# Fitting a minibinder to the helices of a WXG100 protein

A long, largely nonpolar surface poses a particular chemical problem. The site on this target, a WXG100 family type VII secretion protein from Eubacterium cellulosolvens, is lined with leucine, isoleucine, methionine, alanine, cysteine and a few aromatic rings, with polar and charged groups along its borders. A binder has to match the contours of the oily part while giving any polar group it covers a replacement for the water it displaces.

Target sequence: MRERASEAEDLIRETENIFLKMQGILQDSKTYWTGNSGDACRKSGKNCCEAAQSACKKLFDSVQALRVMTDVYEQTEGGAYGLAAGLSAEEKKDGV

Starting binder sequence: SKPETLAALRELIGPAESIRANVEKLKKIVPGSGEQMALVKEIESNANKLVALFKKVEAEVEAQ

The two are predicted to dock like this:
Amino acid sequence: MRERASEAEDLIRETENIFLKMQGILQDSKTYWTGNSGDACRKSGKNCCEAAQSACKKLFDSVQALRVMTDVYEQTEGGAYGLAAGLSAEEKKDGV
Amino acid sequence: SKPETLAALRELIGPAESIRANVEKLKKIVPGSGEQMALVKEIESNANKLVALFKKVEAEVEAQ
């Protein structure tokens, strides 16, 4: 779990960075690639890169949150506590 | 210019394909359903759109 979450975080970060690089290449193309076709490609590419970067950030946060929750779960006395707490956490916060 | 434009498009395709490779790895790590998989698929969809866009435009520019 923790090792796979760390691998996922690294892959997401690398992927986000590649989108950033691609966005830079597209922006820089303004100096040598003018006209409506260049403008359209840059606009469409920018929109895709930005949407993907947003998804990368959300995914990273979700994976990181799951890793933190898993670490807390493993530090407590077992999965039975965590599962029971999920169903009736208010009822069990006193009991263990 | 045409040579610089083709070079840029070719430089973009490799990284976009690398993203697709990372997506395939992520699909093996994250749960097969739920929000995490939906986000992985959104990343994949955008990478696929970029590859298709760059290849199409590269062919159009090269044909000029």

The binder has 64 residues and two helices. Its first helix follows the target from W33 and Y32 back to R4. Its second lies mainly along target C41 to S62, and also reaches F19, M22, L26 and W33. All structures and binding effects described here are predictions, and none has been measured. Each mutant is made from, and compared with, the best design so far, called the working design.

1. E4S, near the start of the binder's first helix, is predicted to be tolerated, with no real gain or loss. Glutamate rests against target Y32, and serine does too, which suggests that this contact needs neither a long side chain nor a negative charge. The working design keeps E4.

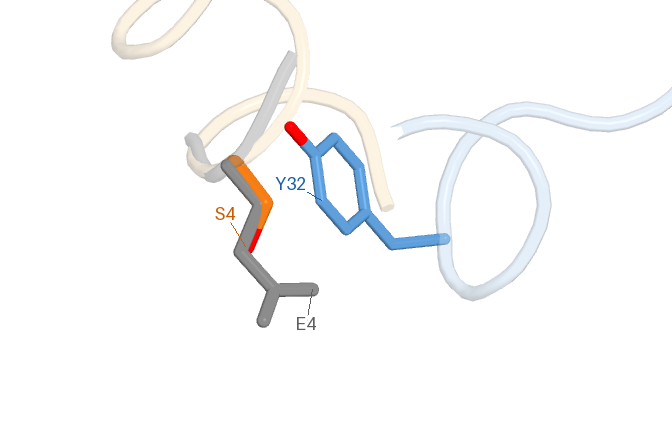
Binder E4S beside target Y32, with the old side chain in gray, the new one in orange and the target residue in blue. These views use one predicted model apiece and draw its polar contacts as dashes; the text follows the consensus of the predictions, so the two can differ.

2. K28Y, near the end of the first helix, is predicted to impair binding severely. The original lysine takes part in a backbone hydrogen bond with target R4, whereas the mutant cannot be placed reliably on the target. A bulky ring may fit poorly here, but the contacts do not establish a cause. K28 stays.

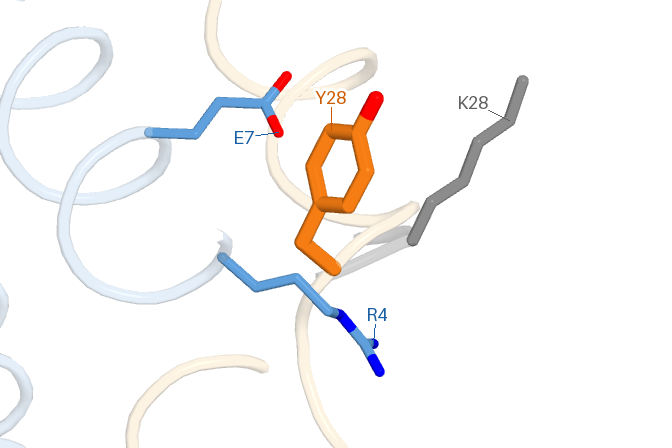
K28Y overlaid on the working design's pose, with target R4 and E7.

3. With Q36V, in the second helix, the modelled interaction gets much weaker. Glutamine lies against target L59 and hydrogen-bonds to S62, while valine only grazes them. The binder also shifts, and its I29 loses contact with target A8. Valine probably lacks both the reach and the polar tip that secure this end of the interface, and the substitution is dropped.

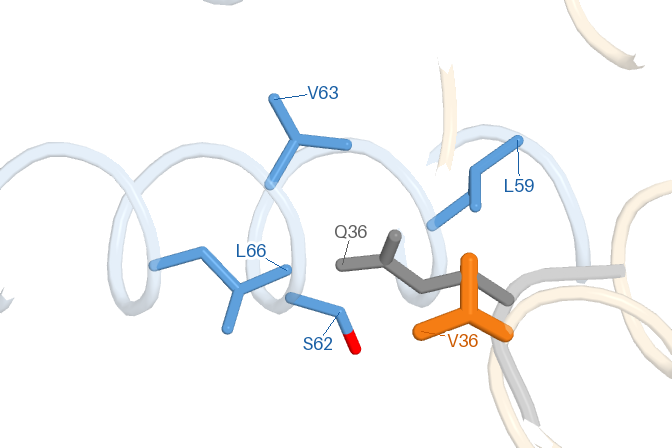
Q36V with target L59, S62, V63 and L66.

4. F54Y, farther along the second helix, is computed to be highly unfavorable. Phenylalanine nestles among target M22, L26 and C41, and with tyrosine no dependable bound arrangement emerges. The two side chains differ only by a hydroxyl group, so a likely explanation is that this nonpolar pocket has no room or no hydrogen-bond partner for it. F54 is retained.

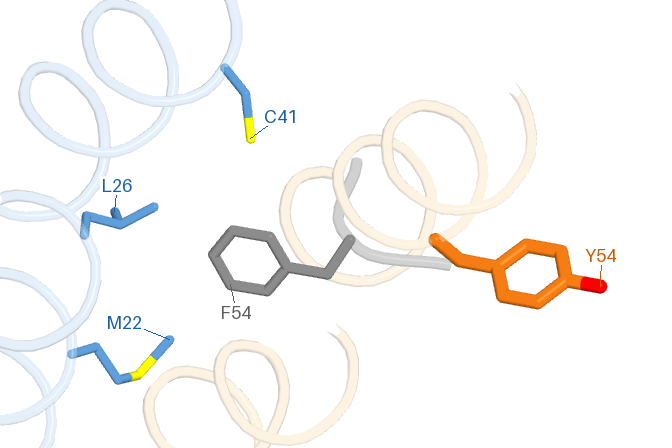
F54Y superimposed on the working design's pose, among target M22, L26 and C41.

5. Q36Y is predicted to be very damaging. Where glutamine meets target L59 and S62, tyrosine leaves the binder's placement uncertain. Tyrosine can form hydrogen bonds, but its hydroxyl sits at the end of a rigid ring. Together with the valine result, this suggests that the position needs glutamine's particular shape and flexibility, and Q36 remains.

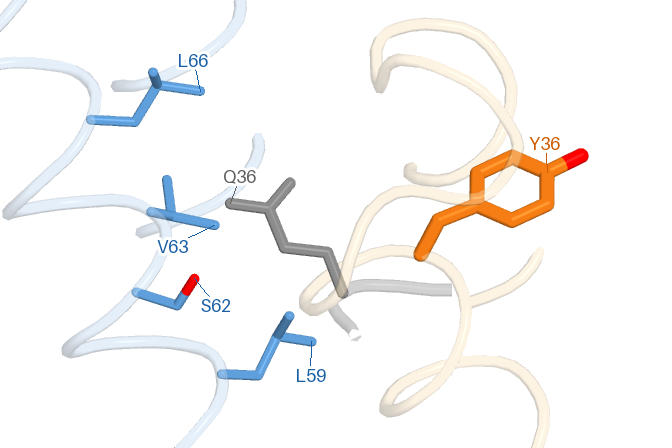
Q36Y laid over the working design's pose, near target L59, S62, V63 and L66.

6. E35T, in the second helix, is predicted to improve binding. Neither glutamate nor threonine makes a lasting contact with the target, so the contacts do not explain the gain. An indirect effect of removing a negative charge, or of altering the helix next to binder Q36, is possible. T35 becomes part of the working design.

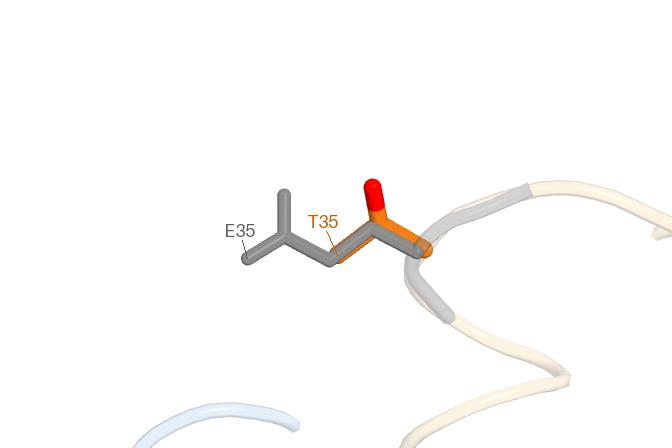
E35T, with no target residue near enough to be drawn.

7. The modelled interaction gets stronger with P15D, in the middle of the first helix. Proline touches only target M22. Aspartate keeps that contact, adds I18 and K21, and forms a salt bridge with K21, which now also pairs with binder E11.

An acidic group plausibly suits this spot because the target's lysine borders the nonpolar surface. Replacing proline also restores a backbone NH, which may help the helix, and this mutant cannot separate the two effects. The working design now carries D15 as well as T35.

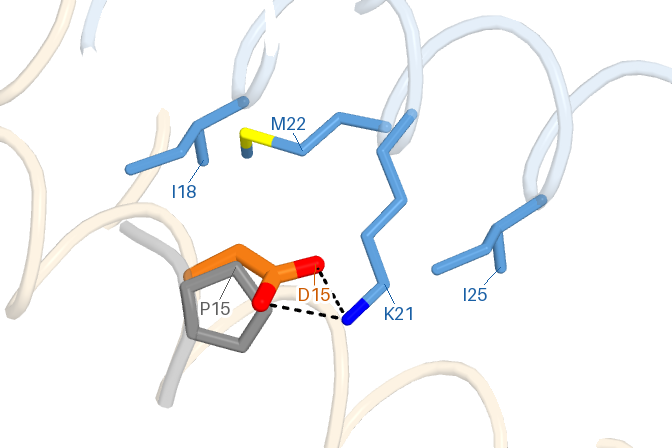
P15D with target I18, K21, M22 and I25.

8. Q36Y, this time alongside T35 and D15, is again computed to be strongly unfavorable. Glutamine's contact with target L59 and hydrogen bond to S62 give way to a complex with no trustworthy geometry. The gains elsewhere evidently cannot compensate, so Q36 is kept.

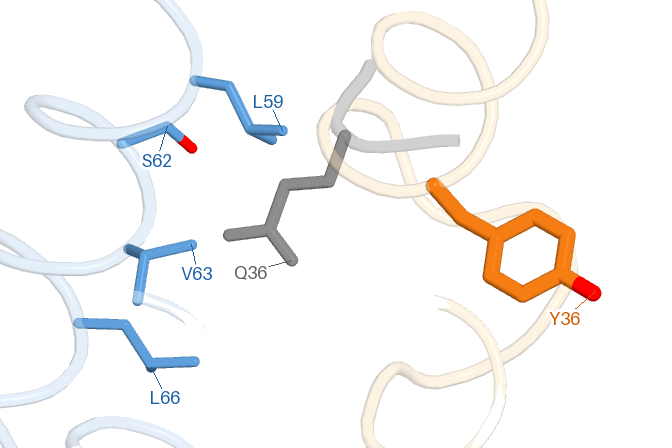
Q36Y overlaid on the updated working design's pose, with target L59, S62, V63 and L66.

9. L53Y, late in the second helix, leaves predicted binding about the same. Tyrosine sits against target C41 and S44 just as leucine does. Nearby, however, binder L50 loses touch with target M22 and G45, and binder V57 with target C41. The larger ring seems to fit at some expense to its neighbors, and L53 stays.

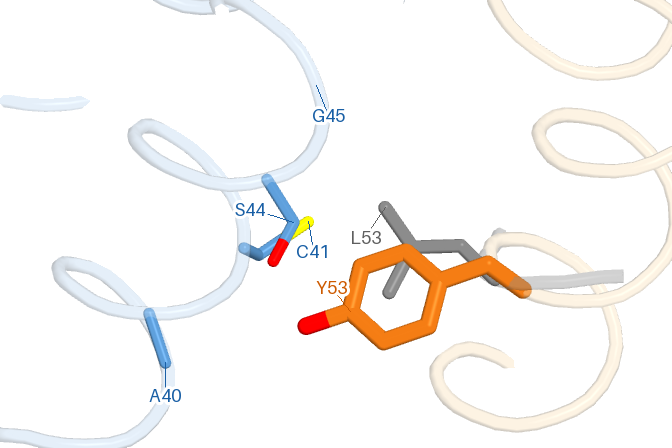
L53Y beside target A40, C41, S44 and G45.

10. L39I, in the second helix, is computed to be neutral. Both isomers contact target A55, K58 and L59, so this patch appears to accept either branching pattern. A salt bridge appears between binder E42 and target K58 without any overall benefit, a reminder that an added contact need not make a better design. The working design keeps L39.

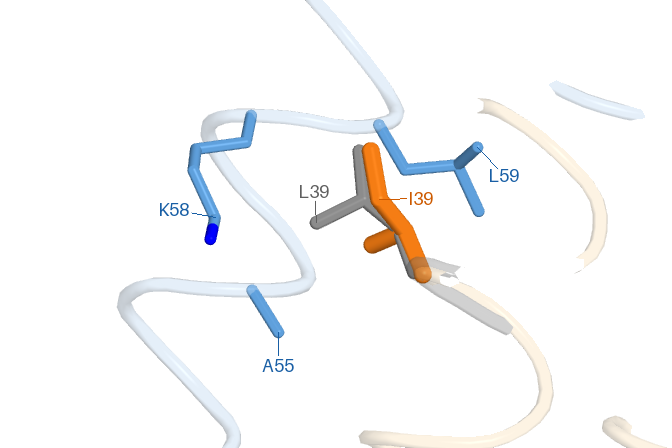
L39I against target A55, K58 and L59.

11. With K25R, in the first helix, the modelled interaction is essentially unchanged. Arginine preserves lysine's contact with target L11 and adds a salt bridge to E7. Charged groups give up favorable interactions with water when they pair, which may cancel the benefit here. The substitution is not carried forward.

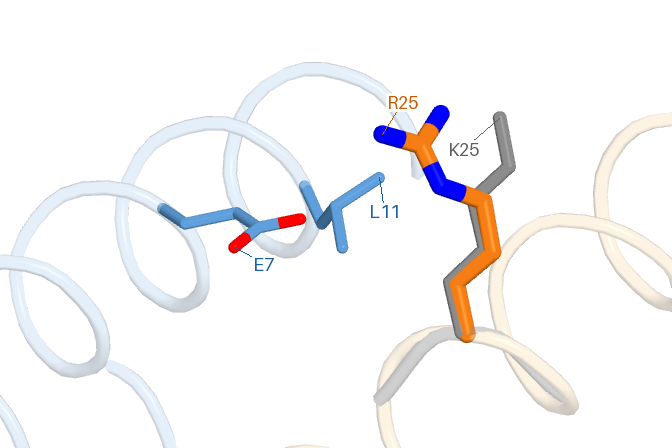
K25R with target E7 and L11.

12. E42D, in the second helix, is predicted to be tolerated but brings no advantage. Aspartate is one methylene shorter than glutamate, yet it still meets target A55. The extra length seems unnecessary for that contact, and the working design continues with E42.

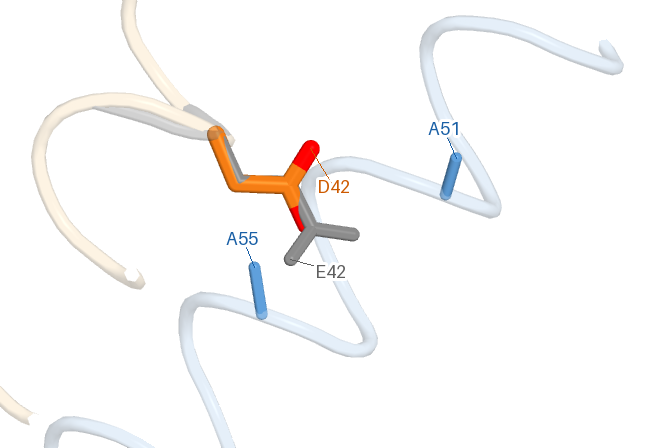
E42D near target A51 and A55.

13. N22E, in the first helix, is predicted to impair binding. Asparagine leans on target L11 and hydrogen-bonds to T15. Glutamate gives up those contacts and brings its negative charge close to target E14, while binder N46 separates from target C48. Repulsion and the lost contacts probably both contribute, so a neutral amide appears better suited here. N22 is retained.

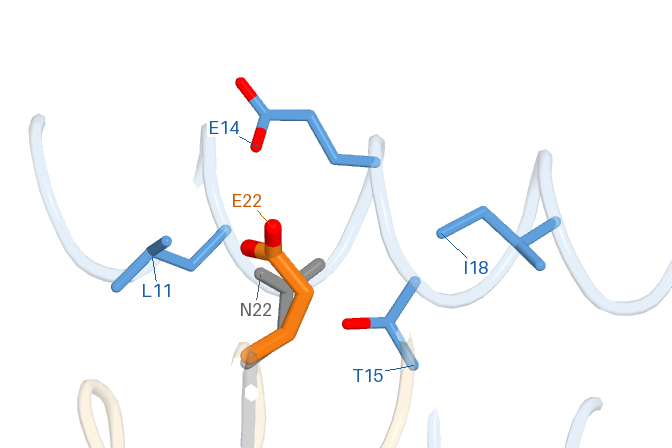
N22E among target L11, E14, T15 and I18.

14. Predicted binding holds steady with E11S, in the first helix. Glutamate forms a salt bridge with target K21 and lies against I25, whereas serine loses the bridge and only brushes I25. That ion pair therefore seems dispensable, perhaps because binder D15 can still partner the same lysine. E11 stays in the working design.

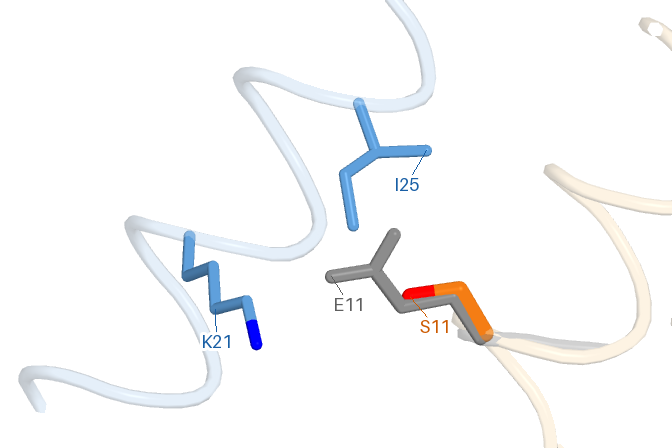
E11S with target K21 and I25.

15. I19V, in the first helix, is computed to make little difference. Valine reaches target T15, I18 and F19, the same residues as isoleucine. Both side chains are nonpolar and branch close to the backbone, which apparently matters more here than one additional carbon. I19 is kept.

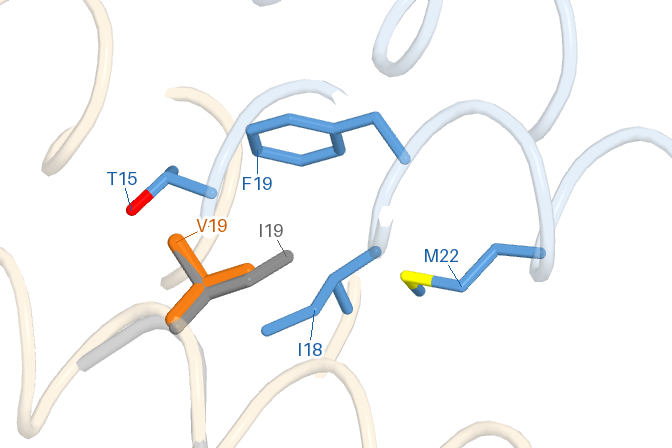
I19V facing target T15, I18, F19 and M22.

16. E4K reverses a charge early in the first helix and is predicted to be tolerated, with no clear change. Lysine contacts target Y32, as glutamate and serine do. With acidic, neutral and basic residues all faring alike, charge seems to matter little at this position, and E4 remains.

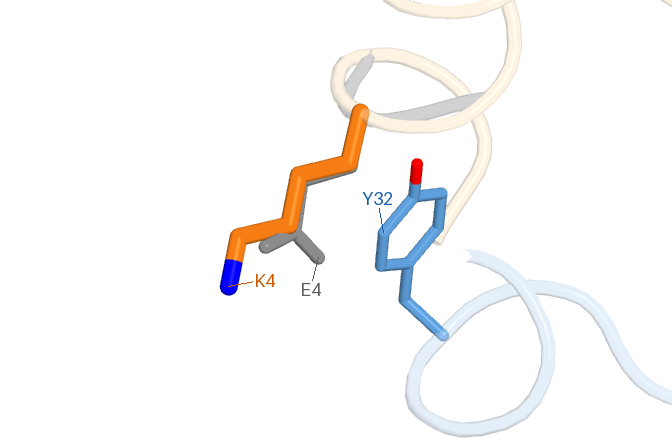
E4K beside target Y32.

17. K49L, in the second helix, makes the modelled interaction neither noticeably stronger nor weaker. Either side chain rests on target C48. The hydrocarbon portion of lysine probably already supplies what leucine offers, and the substitution is left out.

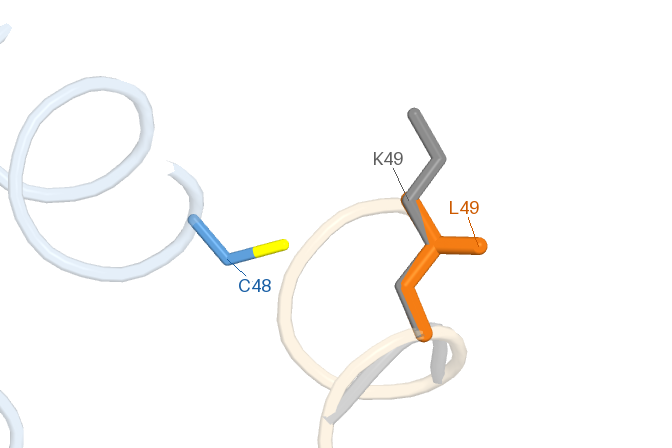
K49L next to target C48.

The best design overall combines P15D and E35T. It is predicted to bind far better than the starting binder, and its interface is modelled with confidence.

Final binder sequence: SKPETLAALRELIGDAESIRANVEKLKKIVPGSGTQMALVKEIESNANKLVALFKKVEAEVEAQ

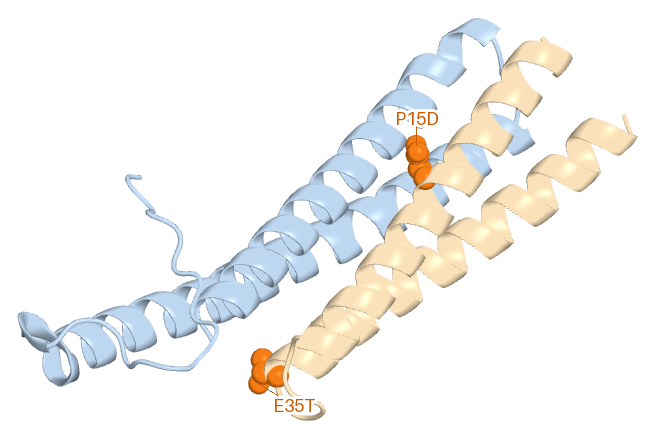
The final complex, with the target in pale blue, the binder in pale orange and the side chains introduced by P15D and E35T as orange spheres.

For this target, the predictions favor a well-fitted nonpolar face shared between the binder's helices. Binder L12, I19, I43, L50 and F54 cover the region around target F19, M22 and L26. Binder L26, I29, L39 and V40 extend that face in one direction, and L9 and V57 meet target W33 in the other. Most of these roles are read from the modelled structure alone. Among those tested, positions 19 and 39 accept a similar aliphatic residue, while position 54 strongly prefers phenylalanine to tyrosine.

Around that face, the predictions favor polar groups matched to their neighbors: aspartate at binder position 15 beside target K21, neutral asparagine at 22 for target T15, and glutamine at 36 for target S62. Threonine is preferred to glutamate at binder position 35, for reasons that remain unclear. Binder positions 4, 11, 25, 42, 49 and 53 tolerate the substitutions tried, and extra salt bridges do not necessarily help. The changes to avoid, according to these predictions, are tyrosine at binder position 28 or 54, valine or tyrosine at 36, and glutamate at 22, where it faces the like charge of target E14.